The target is a FERM domain-containing protein from Bilateria.

Target sequence: MPKTISVRVTTMDAELEFAIQANTTGKQLFDQVVKTIGLREVWFFGLQYQDTKGFSTWLKLNKKVTAQDVRKESPLLFKFRAKFFPEDVSEELIQEATQRLFFLQVKEGILNDDIYCPPETAVLLASYAVQAKYADYNKEIHLPGYLSSEKLLPQRVLDQHKLNKEQWEERIQVWHEEHKGMLRY

Starting binder sequence: SRAAREELEKLAALVTLQAMPFARHGKRLDPEANERFVALYKNAKRAKSVELGIRRFREALRYFDRVIERLLDILMERKRRRERGGDGDRDRDQ

Predicted complex (target, then binder):
Amino acid sequence: MPKTISVRVTTMDAELEFAIQANTTGKQLFDQVVKTIGLREVWFFGLQYQDTKGFSTWLKLNKKVTAQDVRKESPLLFKFRAKFFPEDVSEELIQEATQRLFFLQVKEGILNDDIYCPPETAVLLASYAVQAKYADYNKEIHLPGYLSSEKLLPQRVLDQHKLNKEQWEERIQVWHEEHKGMLRY
Amino acid sequence: SRAAREELEKLAALVTLQAMPFARHGKRLDPEANERFVALYKNAKRAKSVELGIRRFREALRYFDRVIERLLDILMERKRRRERGGDGDRDRDQ
Repeated sequence: MPKTISVRVTTMDAELEFAIQANTTGKQLFDQVVKTIGLREVWFFGLQYQDTKGFSTWLKLNKKVTAQDVRKESPLLFKFRAKFFPEDVSEELIQEATQRLFFLQVKEGILNDDIYCPPETAVLLASYAVQAKYADYNKEIHLPGYLSSEKLLPQRVLDQHKLNKEQWEERIQVWHEEHKGMLRY
Repeated sequence: SRAAREELEKLAALVTLQAMPFARHGKRLDPEANERFVALYKNAKRAKSVELGIRRFREALRYFDRVIERLLDILMERKRRRERGGDGDRDRDQ
């Protein structure tokens, strides 16, 4: 009976588990992931892992997973992430699932201060996340303070400006009201 | 240059994300500003060097942020007027 190795792969919105063998290639693992999530536009994506020195590294697809310097743990941990972004989304065919993964990854980067985003732009982008989670603004449901438990803006924006939390939430709410009728994601 | 290329890719990703949802609001609320943003974005994509691309994408982002700030000021003023007009519609209190 061949020995199996447990693997966990996190996408921006899902957590997947697989069993692989000692000879499984990066390509074979990658193909299992994209088949599982139903993604067709796969050339933008890769699998990231933490190496034994703590650095984030892209899994090489033409080599065995076990021959790469993946941090030794059970399960082995990978992140499914966009490696490349399209230069012009309006001129390329991009399925909705792919657009969602791009949006979530960029939003995480903004919130973690890894991607600089100007303040009013960050407010607008936060409002799209609010529309996706809460649906259309409804003043009888979304009472003042409805955003108080959300992490919506990067710490850099909060630290570098004079507005308090409630003032930022009001700005986001005004855009949320304007998004009425937009589909989520 | 590796670091410069990473910076260019991050900026391009952010501008791409802005272009997808903004087209609805920009065309409706401020079509002239939307045309200018699109022009800046296309000019950044045509840059012949990584360093020029970074500079042009940053210019596009700064312009976009100023447009968004101005649009938000308009929307907040409309909201205040609706609240005053609602009070005025109940002018029995005034």

All structures and binding effects described here are computed predictions, not measurements.

## Mutant 1: L29P and L72S

In the starting binder, the first reference, L29 on helix 1 grazes target W175 and E178, while L72 on helix 3 rests against target R171, V174 and W175. The predicted outcome of L29P with L72S is no real change in binding. The proline contacts target W175, and the serine hydrogen-bonds to target E120 and W175. These polar contacts may offset the lost leucine packing and the salt bridges that binder R28 and K79 give up.

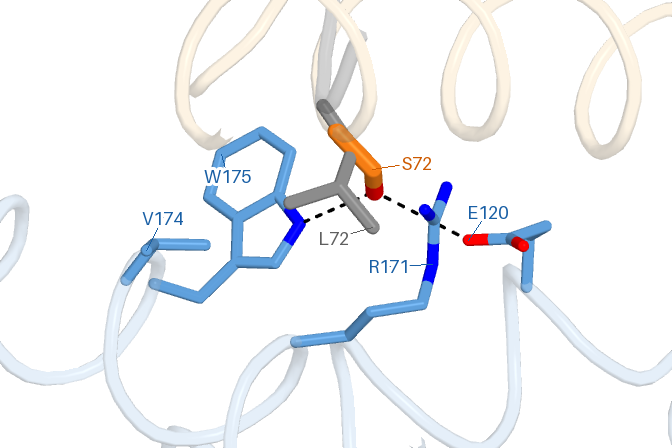
L72S beside target E120, R171, V174 and W175, with the old side chain gray, the new one orange and target residues blue. Throughout, dashed lines are the polar contacts of just the one model drawn; the text goes by what most predictions agree on, which may be fewer bonds.

## Mutant 2: Q18N and D65V

Binder Q18 on helix 1 touches target T121. Binder D65 on helix 3 lies against target P118 and E120, hydrogen-bonding to the E120 and T121 backbone and the T121 side chain. Predicted target engagement is greatly reduced relative to the reference. The asparagine reaches target T121 and L125, while the valine keeps the aspartate's packing but none of its hydrogen bonds. Binder I68 and L71 also leave target W175. The missing hydrogen bonds are the likeliest cause, though neither substitution is tested alone.

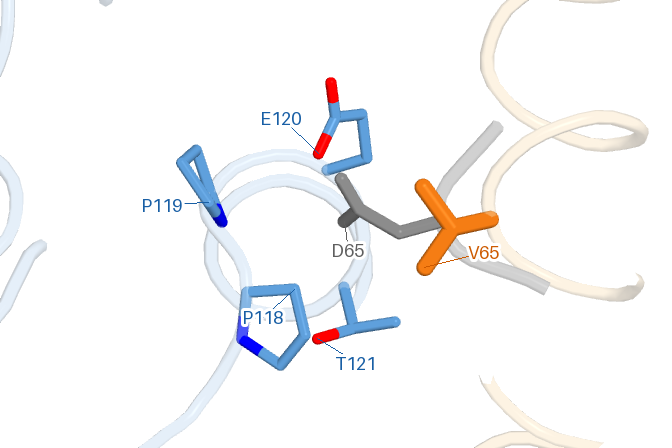
D65V with target P118, P119, E120 and T121.

## Mutant 3: E69L

Binder E69 on helix 3 sits against target E120, bringing like charges together. For E69L, the predicted call is no difference. Leucine keeps the contact and removes the charge, which suggests that this repulsion costs little.

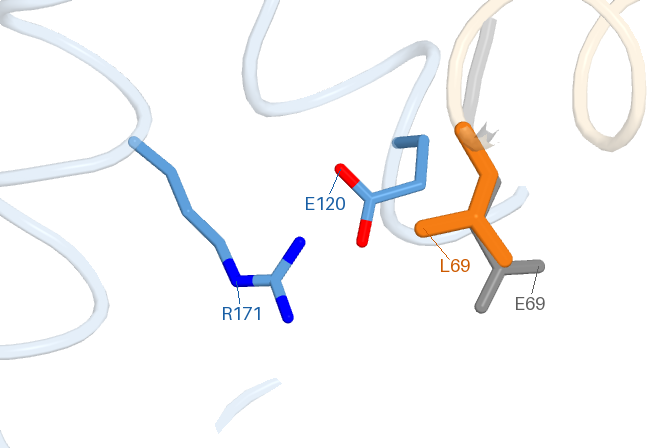
E69L near target E120 and R171.

## Mutant 4: P21L

Binder P21, within helix 1, touches target Y128. The outcome of P21L is a predicted gain in binding, and this mutant becomes the reference. Leucine extends among target F103, L124, L125, Y128 and Y185, and its backbone hydrogen-bonds to Y128. It probably fills a hydrophobic pocket that proline leaves largely empty, and removing proline may also steady the helix.

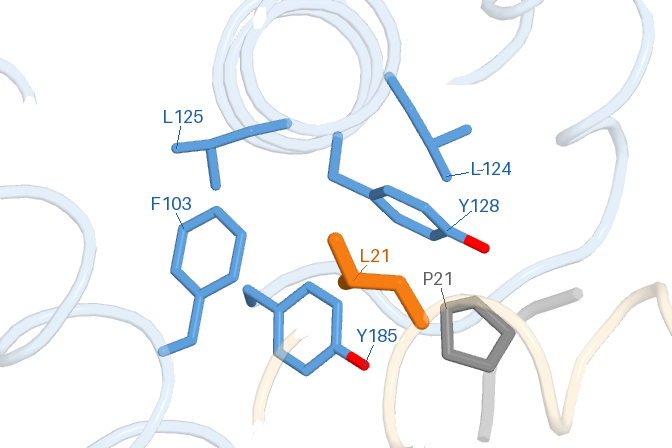
P21L among target F103, L124, L125, Y128 and Y185.

## Mutant 5: L17I and H25S

On helix 1, binder L17 meets target F103, V106 and L125, while binder H25 contacts target E178, H179 and M182 and hydrogen-bonds to H179. Modelled engagement is comparable to the reference. Isoleucine shifts to target F102 and V106, and serine trades the histidine's contacts for a hydrogen bond to target Y128. The exchanges may roughly balance.

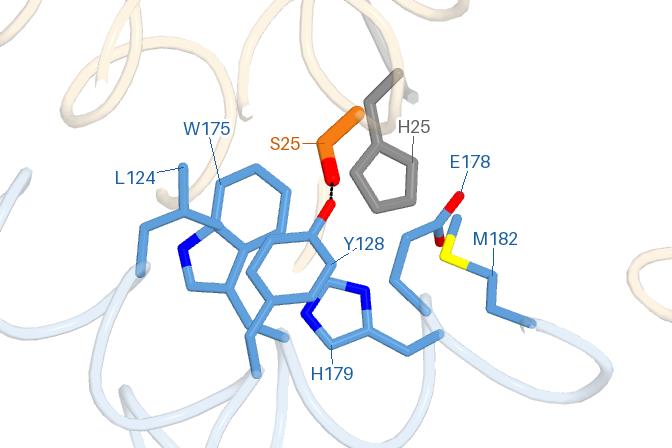
H25S with target Y128, E178, H179 and M182.

## Mutant 6: K42N and R82N

Binder K42 on helix 2 forms a salt bridge with target D88, as binder R82 on helix 3 does with target E177. The computed call for the pair is no difference. Neither asparagine holds a lasting contact with the target. Both bridges appear dispensable, perhaps because water competes well for charges at the rim of an interface.

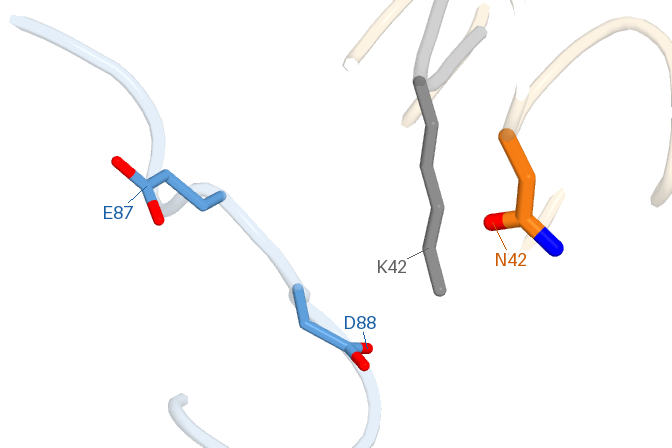
K42N near target E87 and D88.

## Mutant 7: L17V and K45M

Binder L17 lies against target F103, V106 and L125. Binder K45 on helix 2 touches target E87 and hydrogen-bonds to the backbone of target F85. The predicted outcome is a gain in binding, and both substitutions join P21L in the reference. Valine settles against target F102, F103 and V106, methionine lies along target F85 and E87, and binder F22 picks up target L124 and W175. A smaller residue at 17 may seat the helix better, and methionine may suit the aromatic ring, but their contributions cannot be separated.

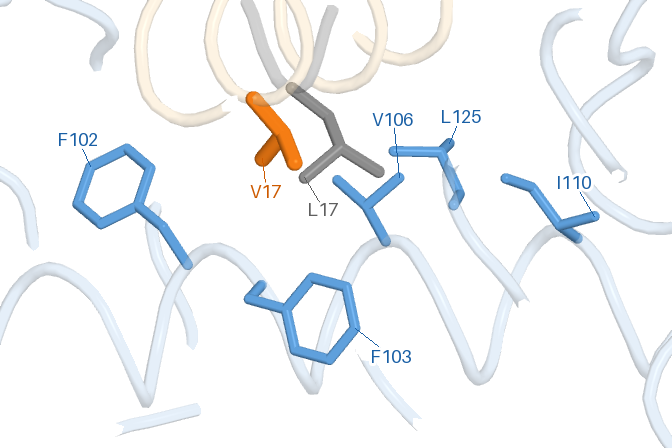
L17V among target F102, F103, V106, I110 and L125.

## Mutant 8: R2L and Y41N

Binder R2, early in helix 1, touches target F55. Binder Y41 on helix 2 contacts target E87 and hydrogen-bonds to the backbone of target P86. Expected engagement is on a par with the reference. Both new side chains lose steady contact with the target, suggesting that these peripheral interactions contribute little.

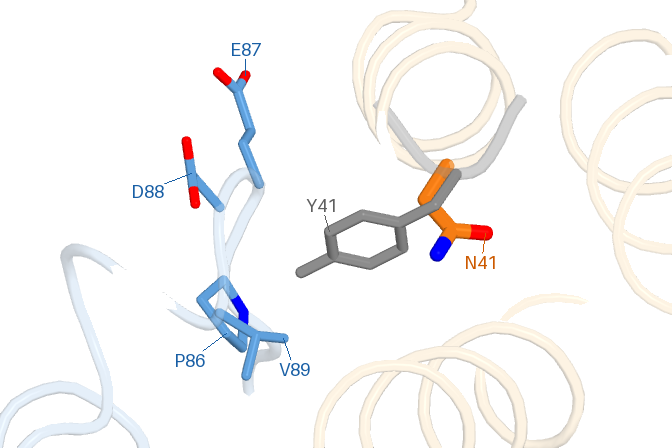
Y41N beside target P86, E87, D88 and V89.

## Mutant 9: F22W

Binder F22 on helix 1 leans on target L124 and W175. For F22W, the prediction is no difference. Tryptophan touches the same residues, so its larger ring apparently finds nothing more to grip.

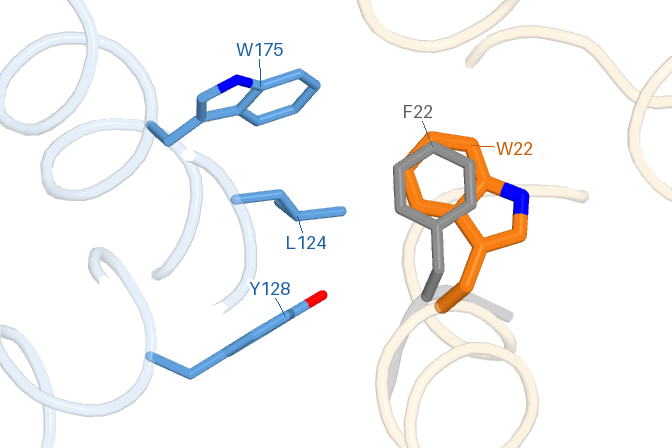
F22W with target L124, Y128 and W175.

## Mutant 10: M20L

Binder M20 on helix 1 contacts target Q99. The modelled outcome of M20L is no real change in binding. Leucine keeps that contact and adds target V89 and L93, but binder F22 loses target L124 and W175. Packing may be redistributed without being improved.

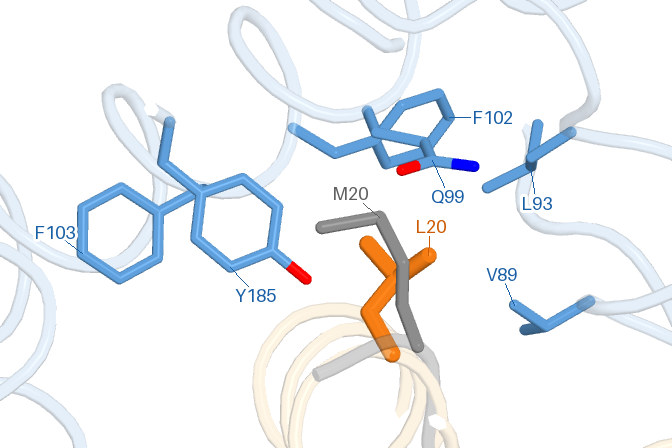
M20L among target V89, L93, Q99 and their neighbours.

## Mutant 11: A19V and F22L

Binder A19 on helix 1 only brushes target V89, while binder F22 meets target L124 and W175. The two substitutions leave predicted engagement comparable to the reference. Valine makes fuller contact with target V89, whereas leucine has no stable partner. Either the effects cancel or neither position matters much.

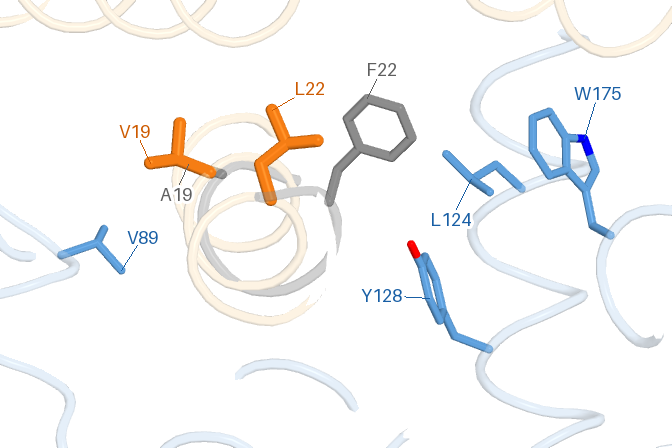
F22L and A19V with target V89, L124, Y128 and W175.

## Mutant 12: L72F

Binder L72 rests against target R171, V174 and W175. The computed call for L72F is no difference. Phenylalanine keeps the same partners, while binder L29 loses target W175 and binder M76 loses target V174. The site seems to accept a larger hydrophobic group without rewarding it.

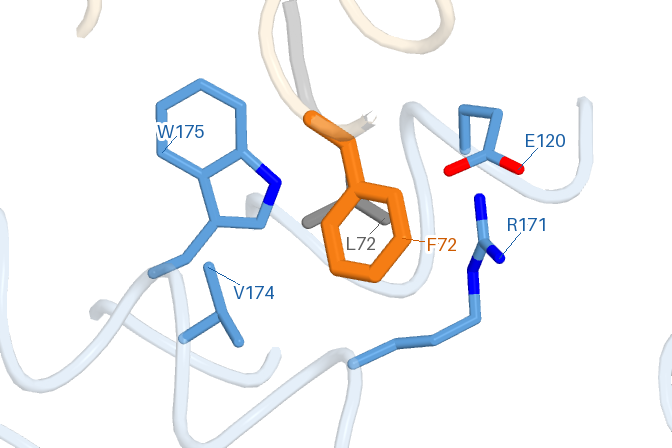
L72F beside target E120, R171, V174 and W175.

## Mutant 13: D65W and L72E

Binder D65 hydrogen-bonds to the backbone of target E120 and T121 and to the T121 side chain, and binder L72 covers target R171, V174 and W175. The outcome of this pair is a predicted loss of binding. Tryptophan touches target P118 and still bonds to T121, but the backbone bonds disappear. Glutamate forms a salt bridge with target R171 and leaves V174. Because position 72 tolerates serine in mutant 1, losing the aspartate is the more plausible cause, though the new charge may contribute.

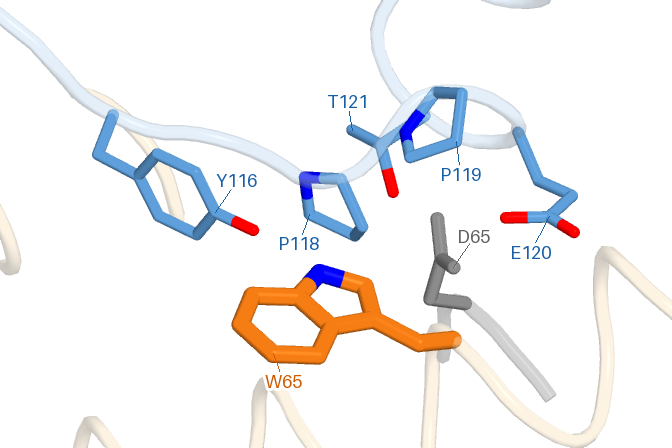
D65W with target Y116, P118, P119, E120 and T121.

## Mutant 14: R2Q and K10F

Binder R2 touches target F55. Binder K10 on helix 1 lies along target D114 and I115, hydrogen-bonding to the D114 backbone. Computed engagement is similar to the reference. Glutamine makes no persistent contact, and phenylalanine retains only target I115. The lysine's hydrogen bond therefore seems unnecessary.

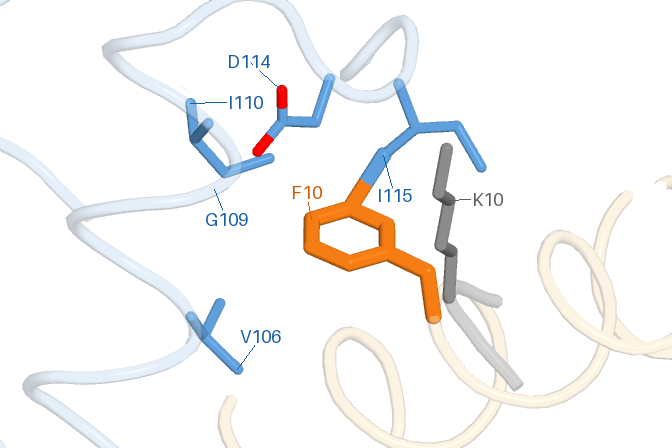
K10F near target V106, I110, D114 and I115.

## Mutant 15: K42Y and L75F

Binder K42 pairs with target D88, and binder L75 on helix 3 contacts target V174, W175 and E178. The predicted call is no difference. Tyrosine finds no steady partner, while phenylalanine keeps target W175 and E178. As in mutant 6, the salt bridge looks expendable, and position 75 appears to have room for a ring.

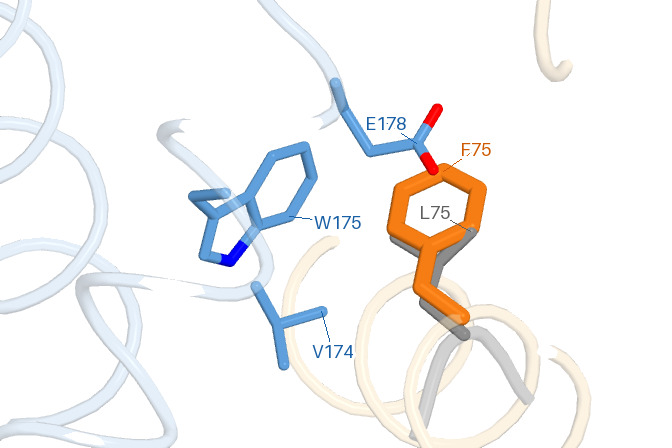
L75F against target V174, W175 and E178.

## Mutant 16: A12I and L72P

Binder A12 on helix 1 touches target F85, and binder L72 meets target R171, V174 and W175. The expected outcome is a loss of binding. Isoleucine stays on target F85, but proline loses target V174, and binder L75 comes away from target W175. Proline lacks the backbone hydrogen that a helix relies on, so distortion of helix 3 is a reasonable explanation, although A12I cannot be excluded.

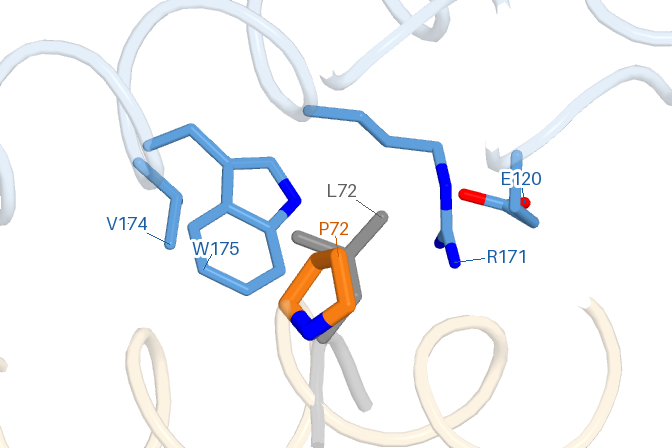
L72P beside target E120, R171, V174 and W175.

## Mutant 17: A12R and H25D

Binder A12 contacts target F85, while binder H25 lies against target E178 and H179 and hydrogen-bonds to the latter. Predicted engagement stays comparable to the reference. Arginine still touches target F85, and aspartate hydrogen-bonds to target Y128 and H179. Together with the earlier serine, this suggests that position 25 accepts varied polar side chains.

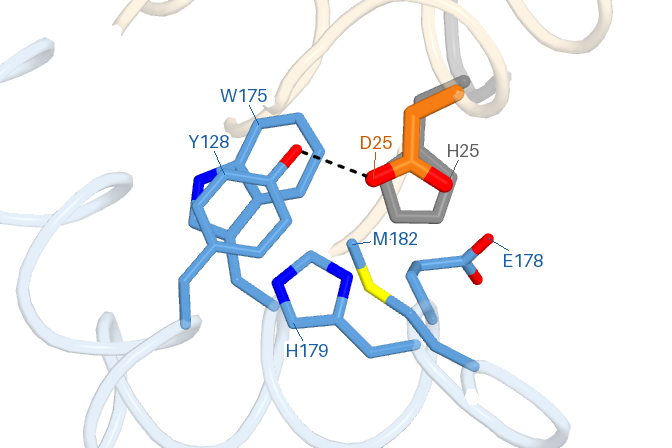
H25D with target Y128, W175, E178, H179 and M182.

## Mutant 18: Q18V and R24P

On helix 1, binder Q18 touches target T121 and binder R24 touches target M182. The predicted call for the pair is better, and both substitutions enter the reference. Valine contacts target L125 instead, and proline stays on target M182, which binder H25 now also reaches. Binder A19 and M20 gain target V89. A nonpolar residue plausibly suits L125 better than glutamine does, and proline may adjust the path of the helix, but neither can be credited alone.

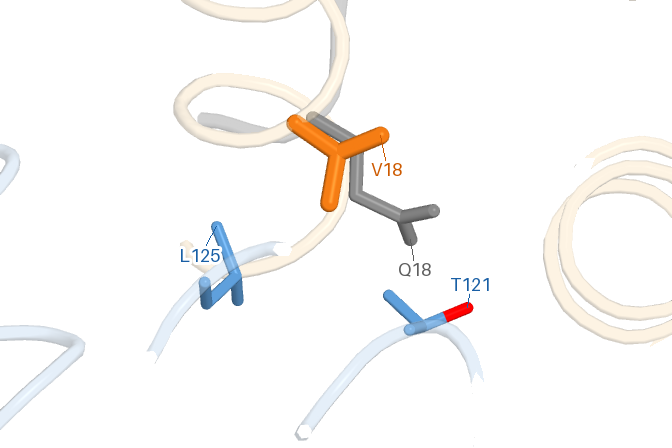
Q18V with target T121 and L125.

## What this target wants from a binder

The best design is mutant 18, which carries L17V, Q18V, P21L, R24P and K45M. It is predicted to bind far better than the start, and its interface is modelled with confidence.

Final binder sequence: SRAAREELEKLAALVTVVAMLFAPHGKRLDPEANERFVALYKNAMRAKSVELGIRRFREALRYFDRVIERLLDILMERKRRRERGGDGDRDRDQ

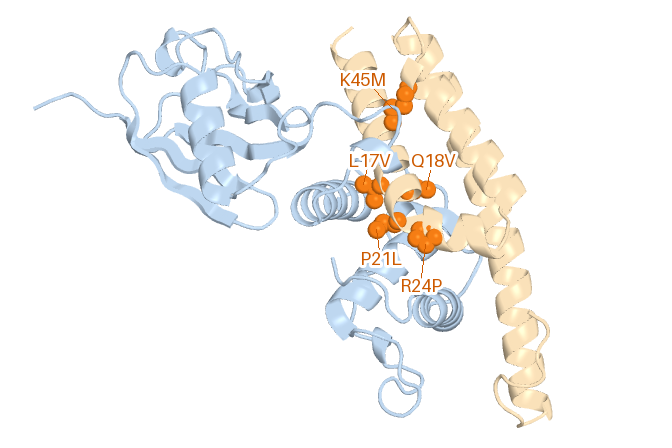
The final complex, with the target pale blue, the binder pale orange and side chains that differ from the start as orange spheres.

The predictions favor a hydrophobic face on binder helix 1 against target F102, F103, V106, L125 and Y128. Leucine at 21 has the clearest support, as the only substitution to improve predicted binding on its own. Valine at 17 with methionine at 45, and valine at 18 with proline at 24, are favored as pairs.

On helix 3, the predictions favor keeping aspartate at 65, where it can accept hydrogen bonds from the backbone of target E120 and T121. Both mutants that replace it fare worse, though each carries a second substitution. Binder I68, L71, L72 and L75 provide a nonpolar surface around target W175. Position 72 tolerates serine or phenylalanine, but proline and glutamate appear only in mutants with weaker predicted binding and are best avoided there.

Larger rings at binder 22, 72 and 75 bring no predicted benefit, and positions 2, 10, 25, 41, 42, 69 and 82 tolerate the replacements tried. The predictions chiefly favor well-fitted aliphatic side chains in the middle of helix 1, together with an unbroken helix 3 that keeps D65.